# Fitting an antibody to a mixed polar and hydrophobic surface of Sll0756

The cyanobacterial protein Sll0756 presents a site where charged and amide side chains lie among exposed hydrophobic ones. An antibody must cover the nonpolar groups while supplying partners for the polar groups it takes out of water. All structures and binding effects described here are computed, and none is measured in a laboratory.

Target sequence: MAAGAETCVPIALVGGEGNSVTKTVAAPTIPAGPLGMLGINITRNNWNTDWAVPGGTVFKRFVMTVTSNETNPFDIRMFLKYSDQTAAEVFNQSSFVFKPNTPLEIIGNVTPEEQPYQVNLFVNGLDSLGRTYTATLVGCR

Starting antibody Fv: VH: EVQLVESGGGLVQPGGSLRLSCAASGLTISDYYMSWVRQAPGKGLEWVSVFTPLGKAFNADSVKGRFTISRDNSKNTLYLQMNSLRAEDTAVYYCARSEFSYMMDVWGQGTTVTVSS VL: DIQMTQSPSSLSASVGDRVTITCRASQSVNSNFNWYQQKPGKAPKLLIYADFALQSGVPSRFSGSGSGTDFTLTISSLQPEDFAIYYCQEEDGSRGTATFGPGTKVDIK

Folding the sequences together gives this model.
Amino acid sequence: MAAGAETCVPIALVGGEGNSVTKTVAAPTIPAGPLGMLGINITRNNWNTDWAVPGGTVFKRFVMTVTSNETNPFDIRMFLKYSDQTAAEVFNQSSFVFKPNTPLEIIGNVTPEEQPYQVNLFVNGLDSLGRTYTATLVGCR
Amino acid sequence: EVQLVESGGGLVQPGGSLRLSCAASGLTISDYYMSWVRQAPGKGLEWVSVFTPLGKAFNADSVKGRFTISRDNSKNTLYLQMNSLRAEDTAVYYCARSEFSYMMDVWGQGTTVTVSS
Amino acid sequence: DIQMTQSPSSLSASVGDRVTITCRASQSVNSNFNWYQQKPGKAPKLLIYADFALQSGVPSRFSGSGSGTDFTLTISSLQPEDFAIYYCQEEDGSRGTATFGPGTKVDIK
């Protein structure tokens, strides 16, 4: 076991299993059924993914690994969400293009006094509609 | 300094055409989402059209088939070709930059289009 | 298109007041909201993006919050330069569009 800040554990998805998810960037849709028939327009999209930070552990950083085999650009943002309803944006890159076999690693540094309750990854882009990526989160202490 | 400067507005009769230009300086427009947003006199903001970095165009339903957004990278200029103009197209037209789709963090000063008999 | 309302449509307030503006989408969406300030004769200025993230150079008295269908812009202590019209904007990707709310005018009392 490595000493110091090299102990990393998986951080669980909100509403899913494990710490990793594969998603296809969805175009938001108007519902068919009764709301659409009444002329009520809504949008649904899958651009946000949240991970639940366990209480009782003091992390030094979070490491998000994003991979894709797509050649399309993605718009990518990452946020640390706090229980006082604030957030810190720790990564933003528009039109990001993955290179073969080269993961994107995003690091969110934190302090003992400012531990988030969730980490959010926001992935969209009008040029990436219908394109697929995989995101995995660990927290390091 | 990053700037967007719109031009090409004016008075035109219904059914007429205009082409708006948005010249950019201090940024390369092909790196960004570029939008047109309009504001009728005394009214709120209405999104009109967007051009993506890869060159895809998306238009509001109210202008589909009549307006065409385009970009000339060599002139660092965004265009809005407006055909079959109607009185309800009367507005100040703003050019706006976004790094992420519709997060419009840089705006031009606007150019006025008046469609009147 | 998504239907947006803003409440109130206008308000009068004094310097130092806490001001709250609410924007409501017609349906719960998994989308980000942005907030803009517009002064007479000027282009809009981005204040808040991603529901709650403060744009660079915007004073910390501005904050955003909310979820689902209801989103709120708060000015914790109103300043003379804050008298303007405020617009919310929902990113609507179903048609590649963006929808602005109708605006809230904040006037000096």
């Amino acid at each position: 076991m490595a000493a110091g800040a090299e102990t990393c554990v998986p951080i669980a998805l909100v509403g899913g299993e494990g710490n990793s998810v594969t998603k296809t960037v969805a175009a938001p849709t108007i519902p068919a059924g009764p709301l659409g028939m009444l002329g009520i327009n809504i949008t649904r999209n899958n651009w946000n993914t949240d991970w639940a930070v366990p209480g009782g552990t003091v992390f030094k950083r979070f490491v998000m690994t994003v991979t894709s085999n797509e050649t399309n650009p993605f718009d990518i943002r990452m946020f640390l969400k706090y229980s006082d309803q604030t957030a810190a944006e720790v990564f933003n890159q528009s039109s990001f293009v993955f290179k073969p076999n080269t993961p994107l690693e995003i690091i969110g540094n934190v302090t003992p006094e400012e531990q988030p309750y969730q980490v959010n990854l926001f992935v969209n882009g009008l040029d990436s509609l219908g394109r697929t990526y995989t995101a995995t989160l660990v927290g390091c202490r | 300094e990053v700037q967007l400067v719109e031009s090409g507005g004016g008075l035109v009769q219904p059914g007429g055409s205009l082409r708006l230009s948005c010249a950019a300086s201090g940024l390369t427009i092909s790196d960004y989402y570029m939008s047109w947003v309009r504001q009728a006199p005394g009214k709120g903001l209405e999104w009109v059209s967007v051009f993506t970095p890869l060159g895809k165009a998306f238009n509001a339903d109210s202008v589909k088939g009549r307006f065409t957004i385009s970009r000339d990278n060599s002139k660092n200029t965004l265009y809005l070709q407006m055909n079959s103009l109607r009185a309800e197209d009367t507005a100040v037209y703003y050019c706006a930059r976004s790094e992420f789709s519709y997060m419009m963090d840089v705006w031009g000063q606007g150019t006025t289009v008046t469609v009147s008999s | 298109d998504i239907q947006m309302t803003q409440s109130p449509s206008s308000l009068s307030a004094s310097v130092g007041d806490r001001v709250t503006i609410t924007c409501r989408a017609s349906q719960s969406v998994n989308s980000n909201f942005n907030w803009y300030q517009q002064k007479p004769g000027k282009a809009p200025k981005l204040l808040i993006y991603a529901d709650f993230a403060l744009q660079s150079g915007v004073p910390s008295r501005f904050s955003g919050s909310g979820s689902g269908t209801d989103f709120t812009l708060t000015i914790s202590s109103l300043q003379p330069e804050d008298f303007a019209i405020y617009y919310c904007q929902e990113e609507d990707g179903s048609r590649g569009t963006a929808t602005f709310g109708p605006g809230t005018k904040v006037d000096i009392k």

Residues are numbered sequentially along each chain. Initially, heavy-chain Tyr33, Thr52, Phe58 and Tyr102 surround target Leu126, while heavy-chain Phe100 lies across a strand surface that includes target Asp75 and Arg77. The light chain reaches target Phe79 and Phe122. Each variant is made from, and compared with, the best design so far, called the working design.

## 1. Light-chain F52I

If we introduce F52I, the prediction is steady binding. Phe52, in CDR-L2, rests against target Phe79 and Ala87, whereas isoleucine keeps Ala87 and exchanges Phe79 for Thr86. An aromatic ring therefore seems dispensable here. With nothing gained, the working design retains phenylalanine.

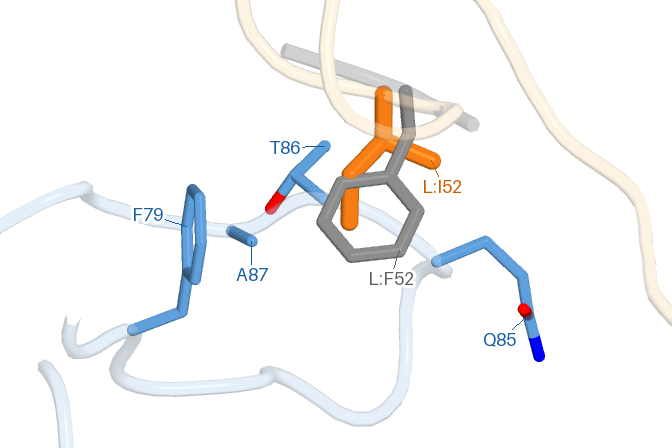
Light-chain F52I near target Phe79, Thr86 and Ala87, with the old side chain gray, the new one orange and target residues blue. Throughout, dashed lines are the polar contacts of just the one model drawn; a bond that most other predictions lack is treated as absent in the text.

## 2. Heavy-chain S101T + light-chain G93F

By the model's reckoning, S101T + G93F gives a weaker binder. Heavy-chain Ser101, in CDR-H3, grazes target Asp75, Asn124 and Leu126, and light-chain Gly93, in CDR-L3, grazes target Ala27, Pro28 and Trp47. The variant cannot be placed reliably on the target. Both replacements add bulk, so crowding is plausible, but either could be responsible. Neither is kept.

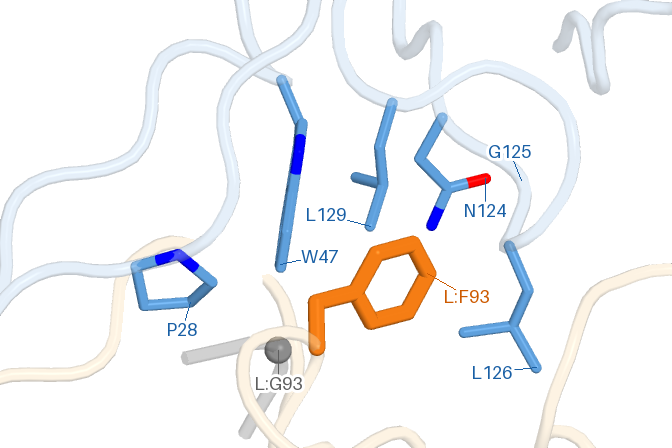
Light-chain G93F near target Pro28, Trp47 and Leu126.

## 3. Heavy-chain S101R

The predicted result for S101R is a setback. Arginine might in principle pair with target Asp75, which the serine lightly touches, but no dependable binding pose emerges. A long, charged side chain may not fit here, and serine stays.

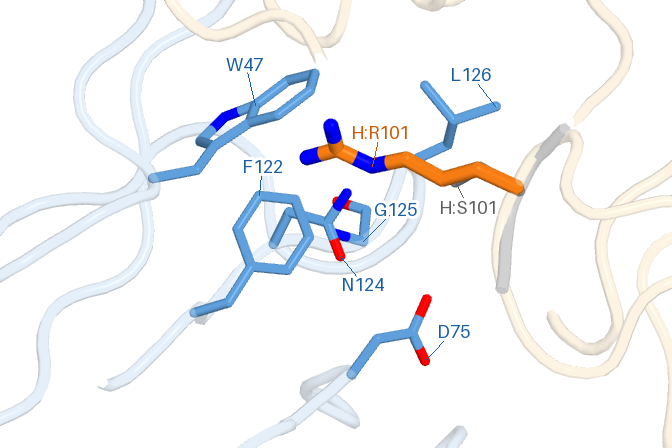
Heavy-chain S101R, laid onto the earlier design's pose, near target Asp75, Asn124 and Leu126.

## 4. Light-chain N30D

With N30D, we see tighter predicted binding. This CDR-L1 position only brushes target Asn45 and Asn48, before and after the replacement. Elsewhere, light-chain Tyr49 shifts its packing from target Glu89 to Arg77, and light-chain Ala50 loses packing against target Phe79.

Aspartate is about the size of asparagine but is a stronger hydrogen-bond acceptor, which may suit this amide-rich loop. The contacts do not establish that explanation. N30D enters the working design.

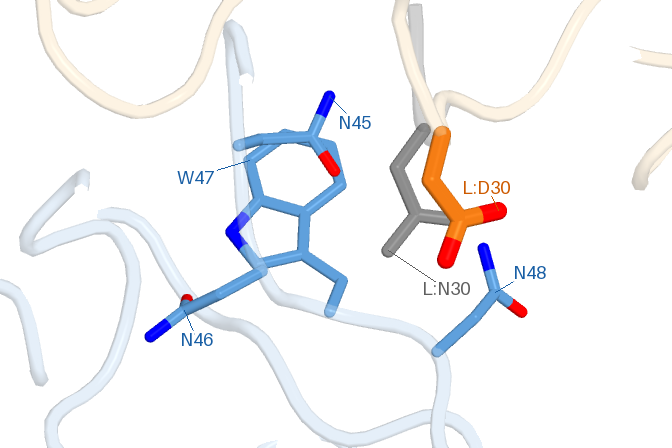
Light-chain N30D beside target Asn45, Asn46, Trp47 and Asn48.

## 5. Heavy-chain M104F

The model rates M104F a much weaker binder. Met104, in CDR-H3, has no persistent contact with the target, yet the variant yields no trustworthy pose. A rigid ring might disturb the packing that supports the loop. Methionine is retained.

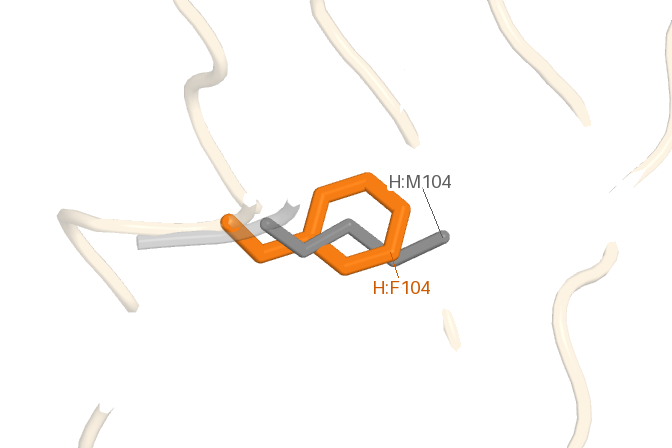
Heavy-chain M104F, with no target residue close enough to be drawn.

## 6. Heavy-chain K56R + M103Q

For K56R + M103Q, the predicted result is a large improvement. In CDR-H2, Lys56 packs against target Asp127 and hydrogen-bonds to its backbone, whereas arginine only skims Leu126 and Asp127. In CDR-H3, Met103 has marginal contact with target Arg77, while glutamine forms a hydrogen bond to it.

Farther away, light-chain Ser28 gains packing and a hydrogen bond with target Thr43, plus a backbone-to-backbone bond with target Arg44. Light-chain Phe52 loses contact with target Lys81. Giving Arg77 an amide oxygen as a partner is an attractive explanation, but the two replacements cannot be credited separately. Both join N30D in the working design.

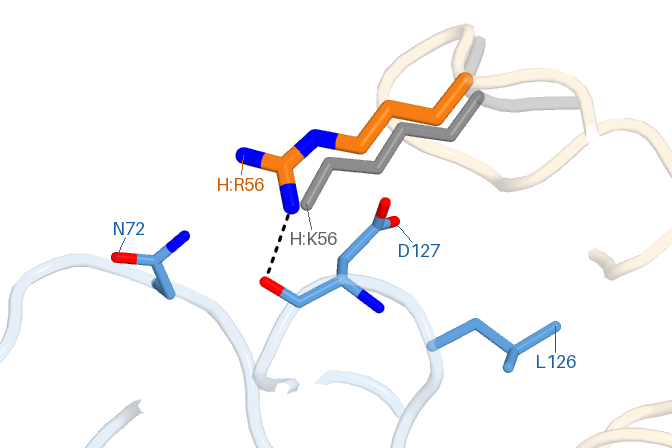
Heavy-chain K56R near target Asn72, Leu126 and Asp127.

## 7. Light-chain N32H + A50E

If we introduce N32H + A50E, predicted binding becomes much looser. Asn32, in CDR-L1, packs against target Phe122; histidine instead contacts and hydrogen-bonds to target Asn48. Ala50, in CDR-L2, grazes target Phe79, while glutamate presses against both phenylalanines.

Placing a carboxylate against nonpolar rings probably carries a desolvation cost. Light-chain Gln27 and Ser28 also lose contacts with target Thr43 and Arg44. The pair is discarded.

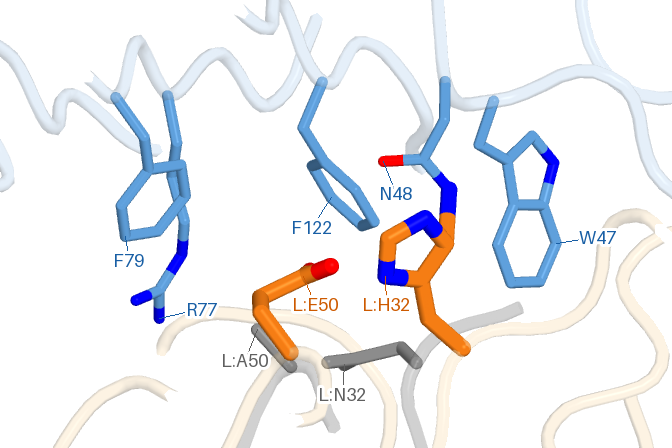
Light-chain N32H + A50E near target Asn48, Phe79 and Phe122.

## 8. Light-chain N32L + E91N

By the model's estimate, N32L + E91N binds far more weakly. Leucine might seem a natural neighbor for target Phe122, which Asn32 touches. The other replacement alters CDR-L3 Glu91, which packs against target Trp47 and bonds through its backbone to target Asn45. No reliable pose is found, so the contacts cannot explain the loss, and both original residues remain.

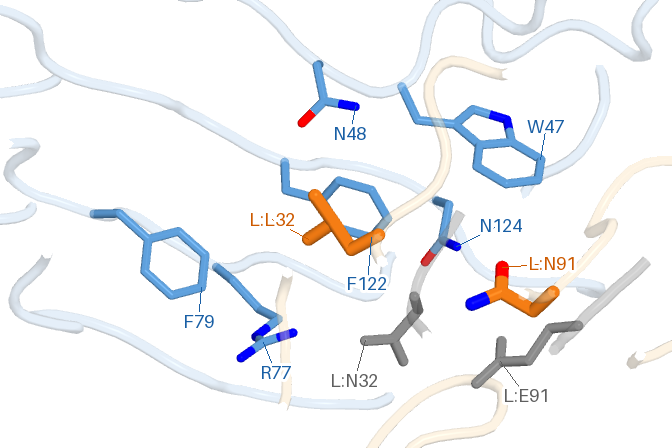
Light-chain N32L + E91N near target Trp47, Asn48 and Phe122.

## 9. Heavy-chain M104F

In the current working design, M104F is again a large predicted setback. Neither methionine nor phenylalanine makes a lasting target contact. Light-chain Val29 gains packing against target Arg44, but light-chain Ser28 loses its hold on target Thr43 and Arg44. This suggests an indirect effect, perhaps on how the two antibody domains sit together. Met104 stays.

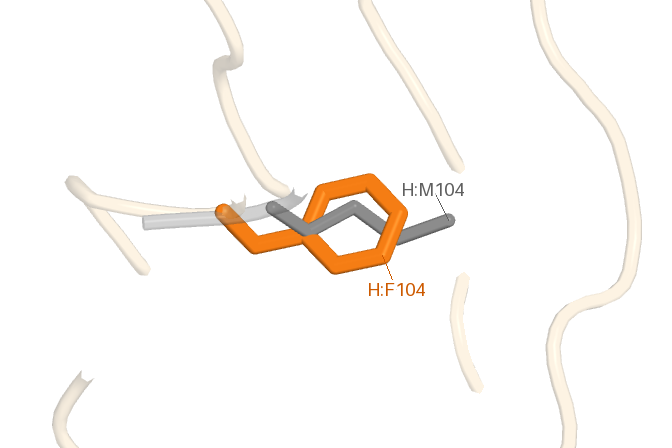
Heavy-chain M104F, with no target residue within drawing range.

## 10. Heavy-chain S101A

With S101A, the model predicts much looser binding. Serine lightly touches target Asp75, Asn124 and Gly125, whereas alanine packs against Leu126. Light-chain Asn32 gains a hydrogen bond to target Asn48, but light-chain Gln27 and Ser28 lose contacts with the Thr43–Arg44 segment.

Since alanine is smaller than serine, bulk alone cannot account for this position's sensitivity. It may need both small size and a hydroxyl, so serine is kept.

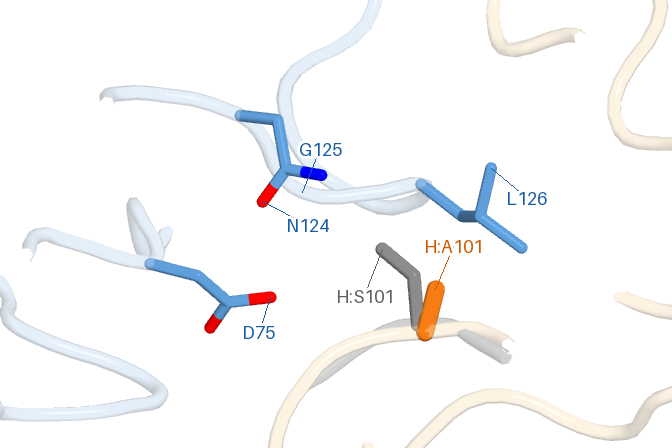
Heavy-chain S101A near target Asp75, Asn124, Gly125 and Leu126.

## 11. Light-chain Y49W + A50F

The Y49W + A50F variant is computed to be a far weaker binder. Framework residue Tyr49 lies against target Arg77 and hydrogen-bonds to target Glu89, while Ala50 just reaches target Phe79. The replacements remove the tyrosine hydroxyl and enlarge adjacent side chains. Either change might explain why the model finds no convincing pose, and neither is adopted.

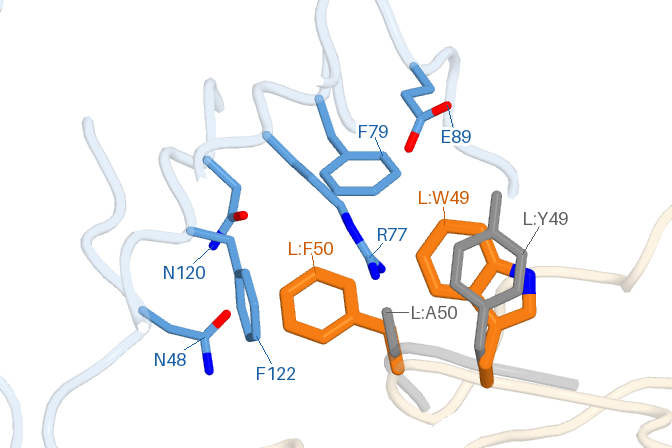
Light-chain Y49W + A50F near target Arg77, Phe79 and Glu89.

## 12. Heavy-chain F100L + light-chain G93A

The prediction for F100L + G93A is a large setback. Heavy-chain Phe100 spans target Asp75, Arg77, Asn92, Gln93 and Ser94. Leucine keeps Asp75 and Arg77 and reaches Phe122, but leaves the others. Light-chain Gly93 has a backbone hydrogen bond to target Asn45, which alanine exchanges for packing on Trp47.

Heavy-chain Glu99 gains a salt bridge to target Arg77, while heavy-chain Gln103 loses its bond to that residue. The flat ring may cover this surface better, or glycine may suit the loop better; the experiment in silico cannot distinguish them. Both are retained.

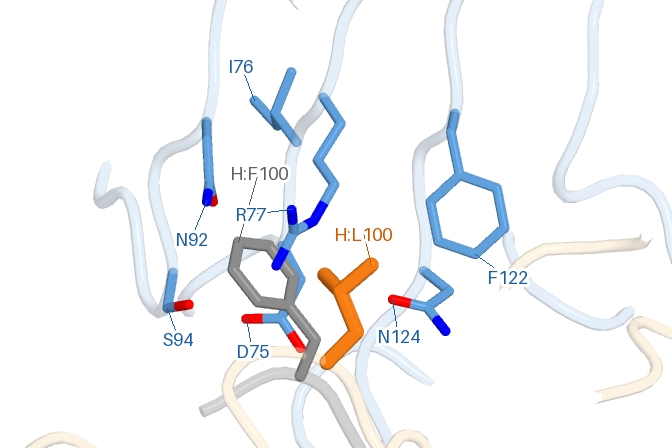
Heavy-chain F100L near target Asp75, Arg77, Asn92 and Ser94.

## 13. Heavy-chain R56K + Y102D

If we introduce R56K + Y102D, much looser binding is expected. Position 56, in slight contact with target Leu126 and Asp127, returns to lysine. CDR-H3 Tyr102, which packs against Leu126, becomes short and charged. The variant has no well-defined pose. Lost hydrophobic cover is a likely cause, although the reversion may contribute, and the pair is dropped.

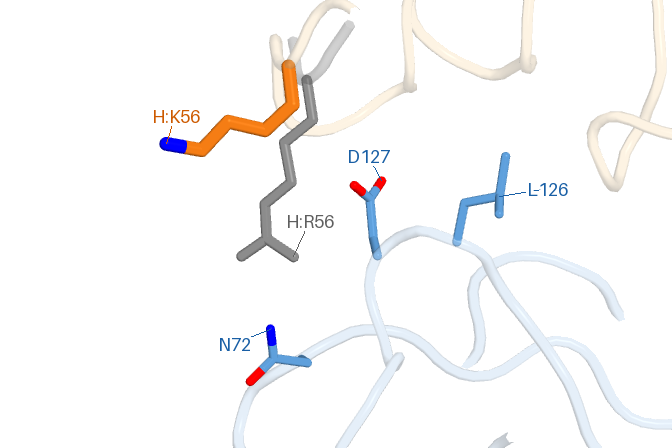
Heavy-chain R56K, laid onto the earlier design's pose, near target Asn72, Leu126 and Asp127.

## 14. Heavy-chain F58L

By the model's reckoning, F58L is a much weaker binder. Phe58, in CDR-H2, covers target Leu126 and Leu129, and the leucine variant cannot be positioned with confidence. Hydrophobicity alone appears insufficient, perhaps because spanning both leucines takes a broad ring. Phe58 remains.

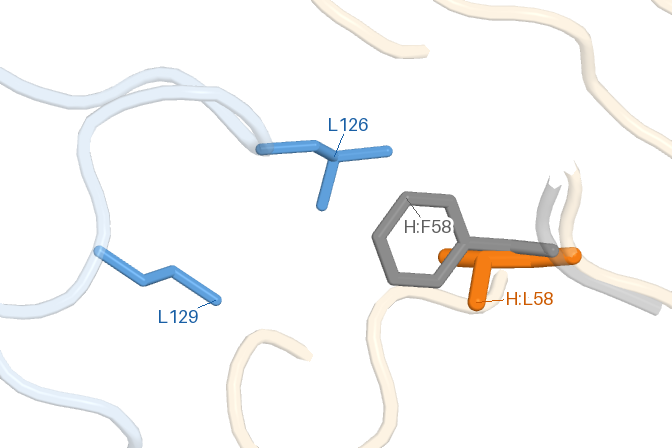
Heavy-chain F58L beside target Leu126 and Leu129.

## 15. Heavy-chain P53Y + S101T

For P53Y + S101T, the predicted result is a large setback. Pro53, in CDR-H2, grazes target Ser95 and Asp127. Tyrosine packs against Ser95, hydrogen-bonds to target Ser94 and bonds through its backbone to Asp127. Thr101 trades serine's light contacts for packing on target Leu126.

However, light-chain Ser28 loses its bonds to target Thr43 and Arg44. Local gains may come at the expense of the overall fit, and neither replacement is kept.

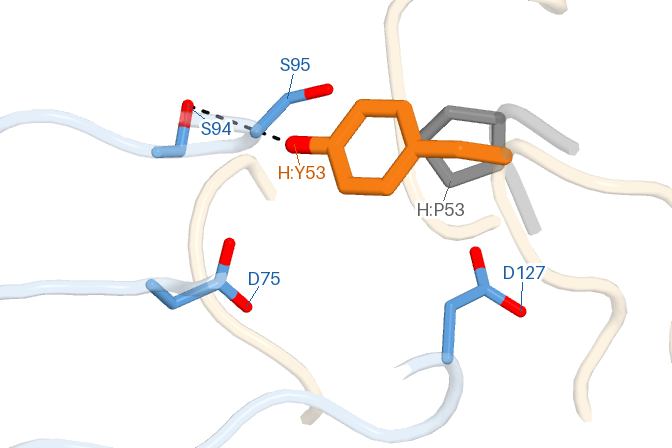
Heavy-chain P53Y near target Ser94, Ser95 and Asp127.

## 16. Heavy-chain P53I

With P53I, we see much looser predicted binding. Like proline, isoleucine only brushes target Ser95 and Asp127. Heavy-chain Val50 gains packing on target Leu126, while light-chain Gln27 and Ser28 lose contacts with the Thr43–Arg44 segment. The local contacts do not explain the loss, though proline's constrained backbone may shape CDR-H2 in a way neither isoleucine nor tyrosine can. Pro53 stays.

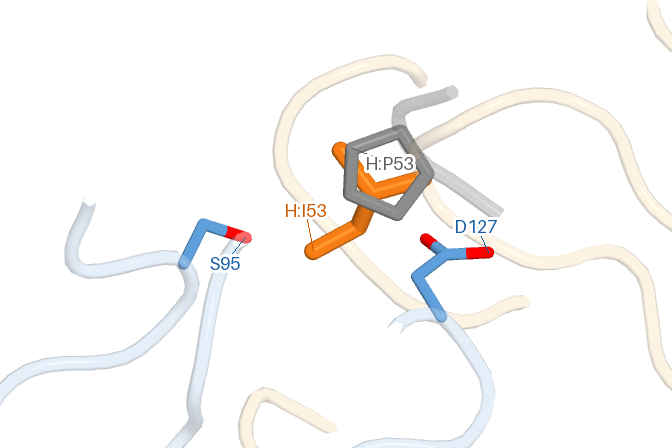
Heavy-chain P53I near target Ser95 and Asp127.

## What this target wants from a binder

The best design overall is variant 6, carrying light-chain N30D and heavy-chain K56R + M103Q. It is predicted to bind far better than the starting antibody, with moderate confidence in the modelled interface.

Final antibody Fv: VH: EVQLVESGGGLVQPGGSLRLSCAASGLTISDYYMSWVRQAPGKGLEWVSVFTPLGRAFNADSVKGRFTISRDNSKNTLYLQMNSLRAEDTAVYYCARSEFSYQMDVWGQGTTVTVSS VL: DIQMTQSPSSLSASVGDRVTITCRASQSVDSNFNWYQQKPGKAPKLLIYADFALQSGVPSRFSGSGSGTDFTLTISSLQPEDFAIYYCQEEDGSRGTATFGPGTKVDIK

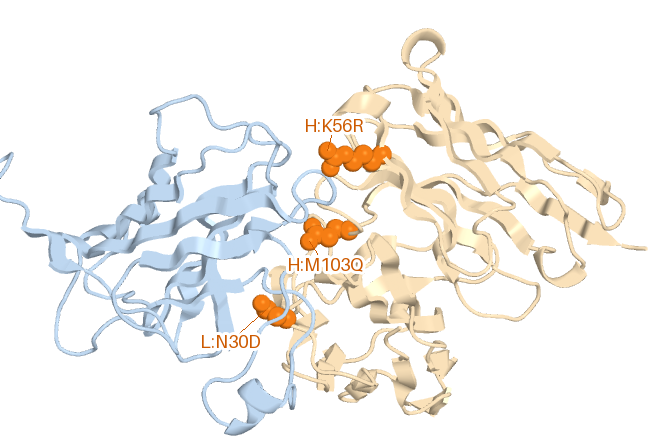
The final complex, with the target pale blue, the antibody pale orange and side chains that differ from the start shown as orange spheres.

The predictions favor aromatic cover for target Leu126 from heavy-chain Tyr33, Phe58 and Tyr102, with the clearest evidence for Phe58. Nearby, target Asp75 and Asp127 take hydrogen bonds from heavy-chain Tyr33 and Thr52, respectively. Around target Arg77, the favored arrangement combines the rings of heavy-chain Phe100 and light-chain Tyr49 with the amide of heavy-chain Gln103, which arrives together with Arg56.

The target loop from Thr43 to Asn48 appears to want polar partners. In the final model, light-chain Asp30 hydrogen-bonds to target Asn48 and the loop backbone, light-chain Gln27 and Ser28 engage target Arg44 and Thr43, and light-chain Asp92 forms a salt bridge with Arg44. Many variants predicted to be weaker lose part of this grip, even when the replacement is distant.

The predictions also favor keeping heavy-chain Ser101 small and polar and preserving heavy-chain Pro53 and Met104, although these make little or no target contact. Light-chain position 52 tolerates either phenylalanine or isoleucine. Paired replacements caution, less conclusively, against extra bulk or charge at light-chain Ala50 and against enlarging light-chain Gly93. Above all, the predictions argue against adding a local contact at the cost of the fit across both chains.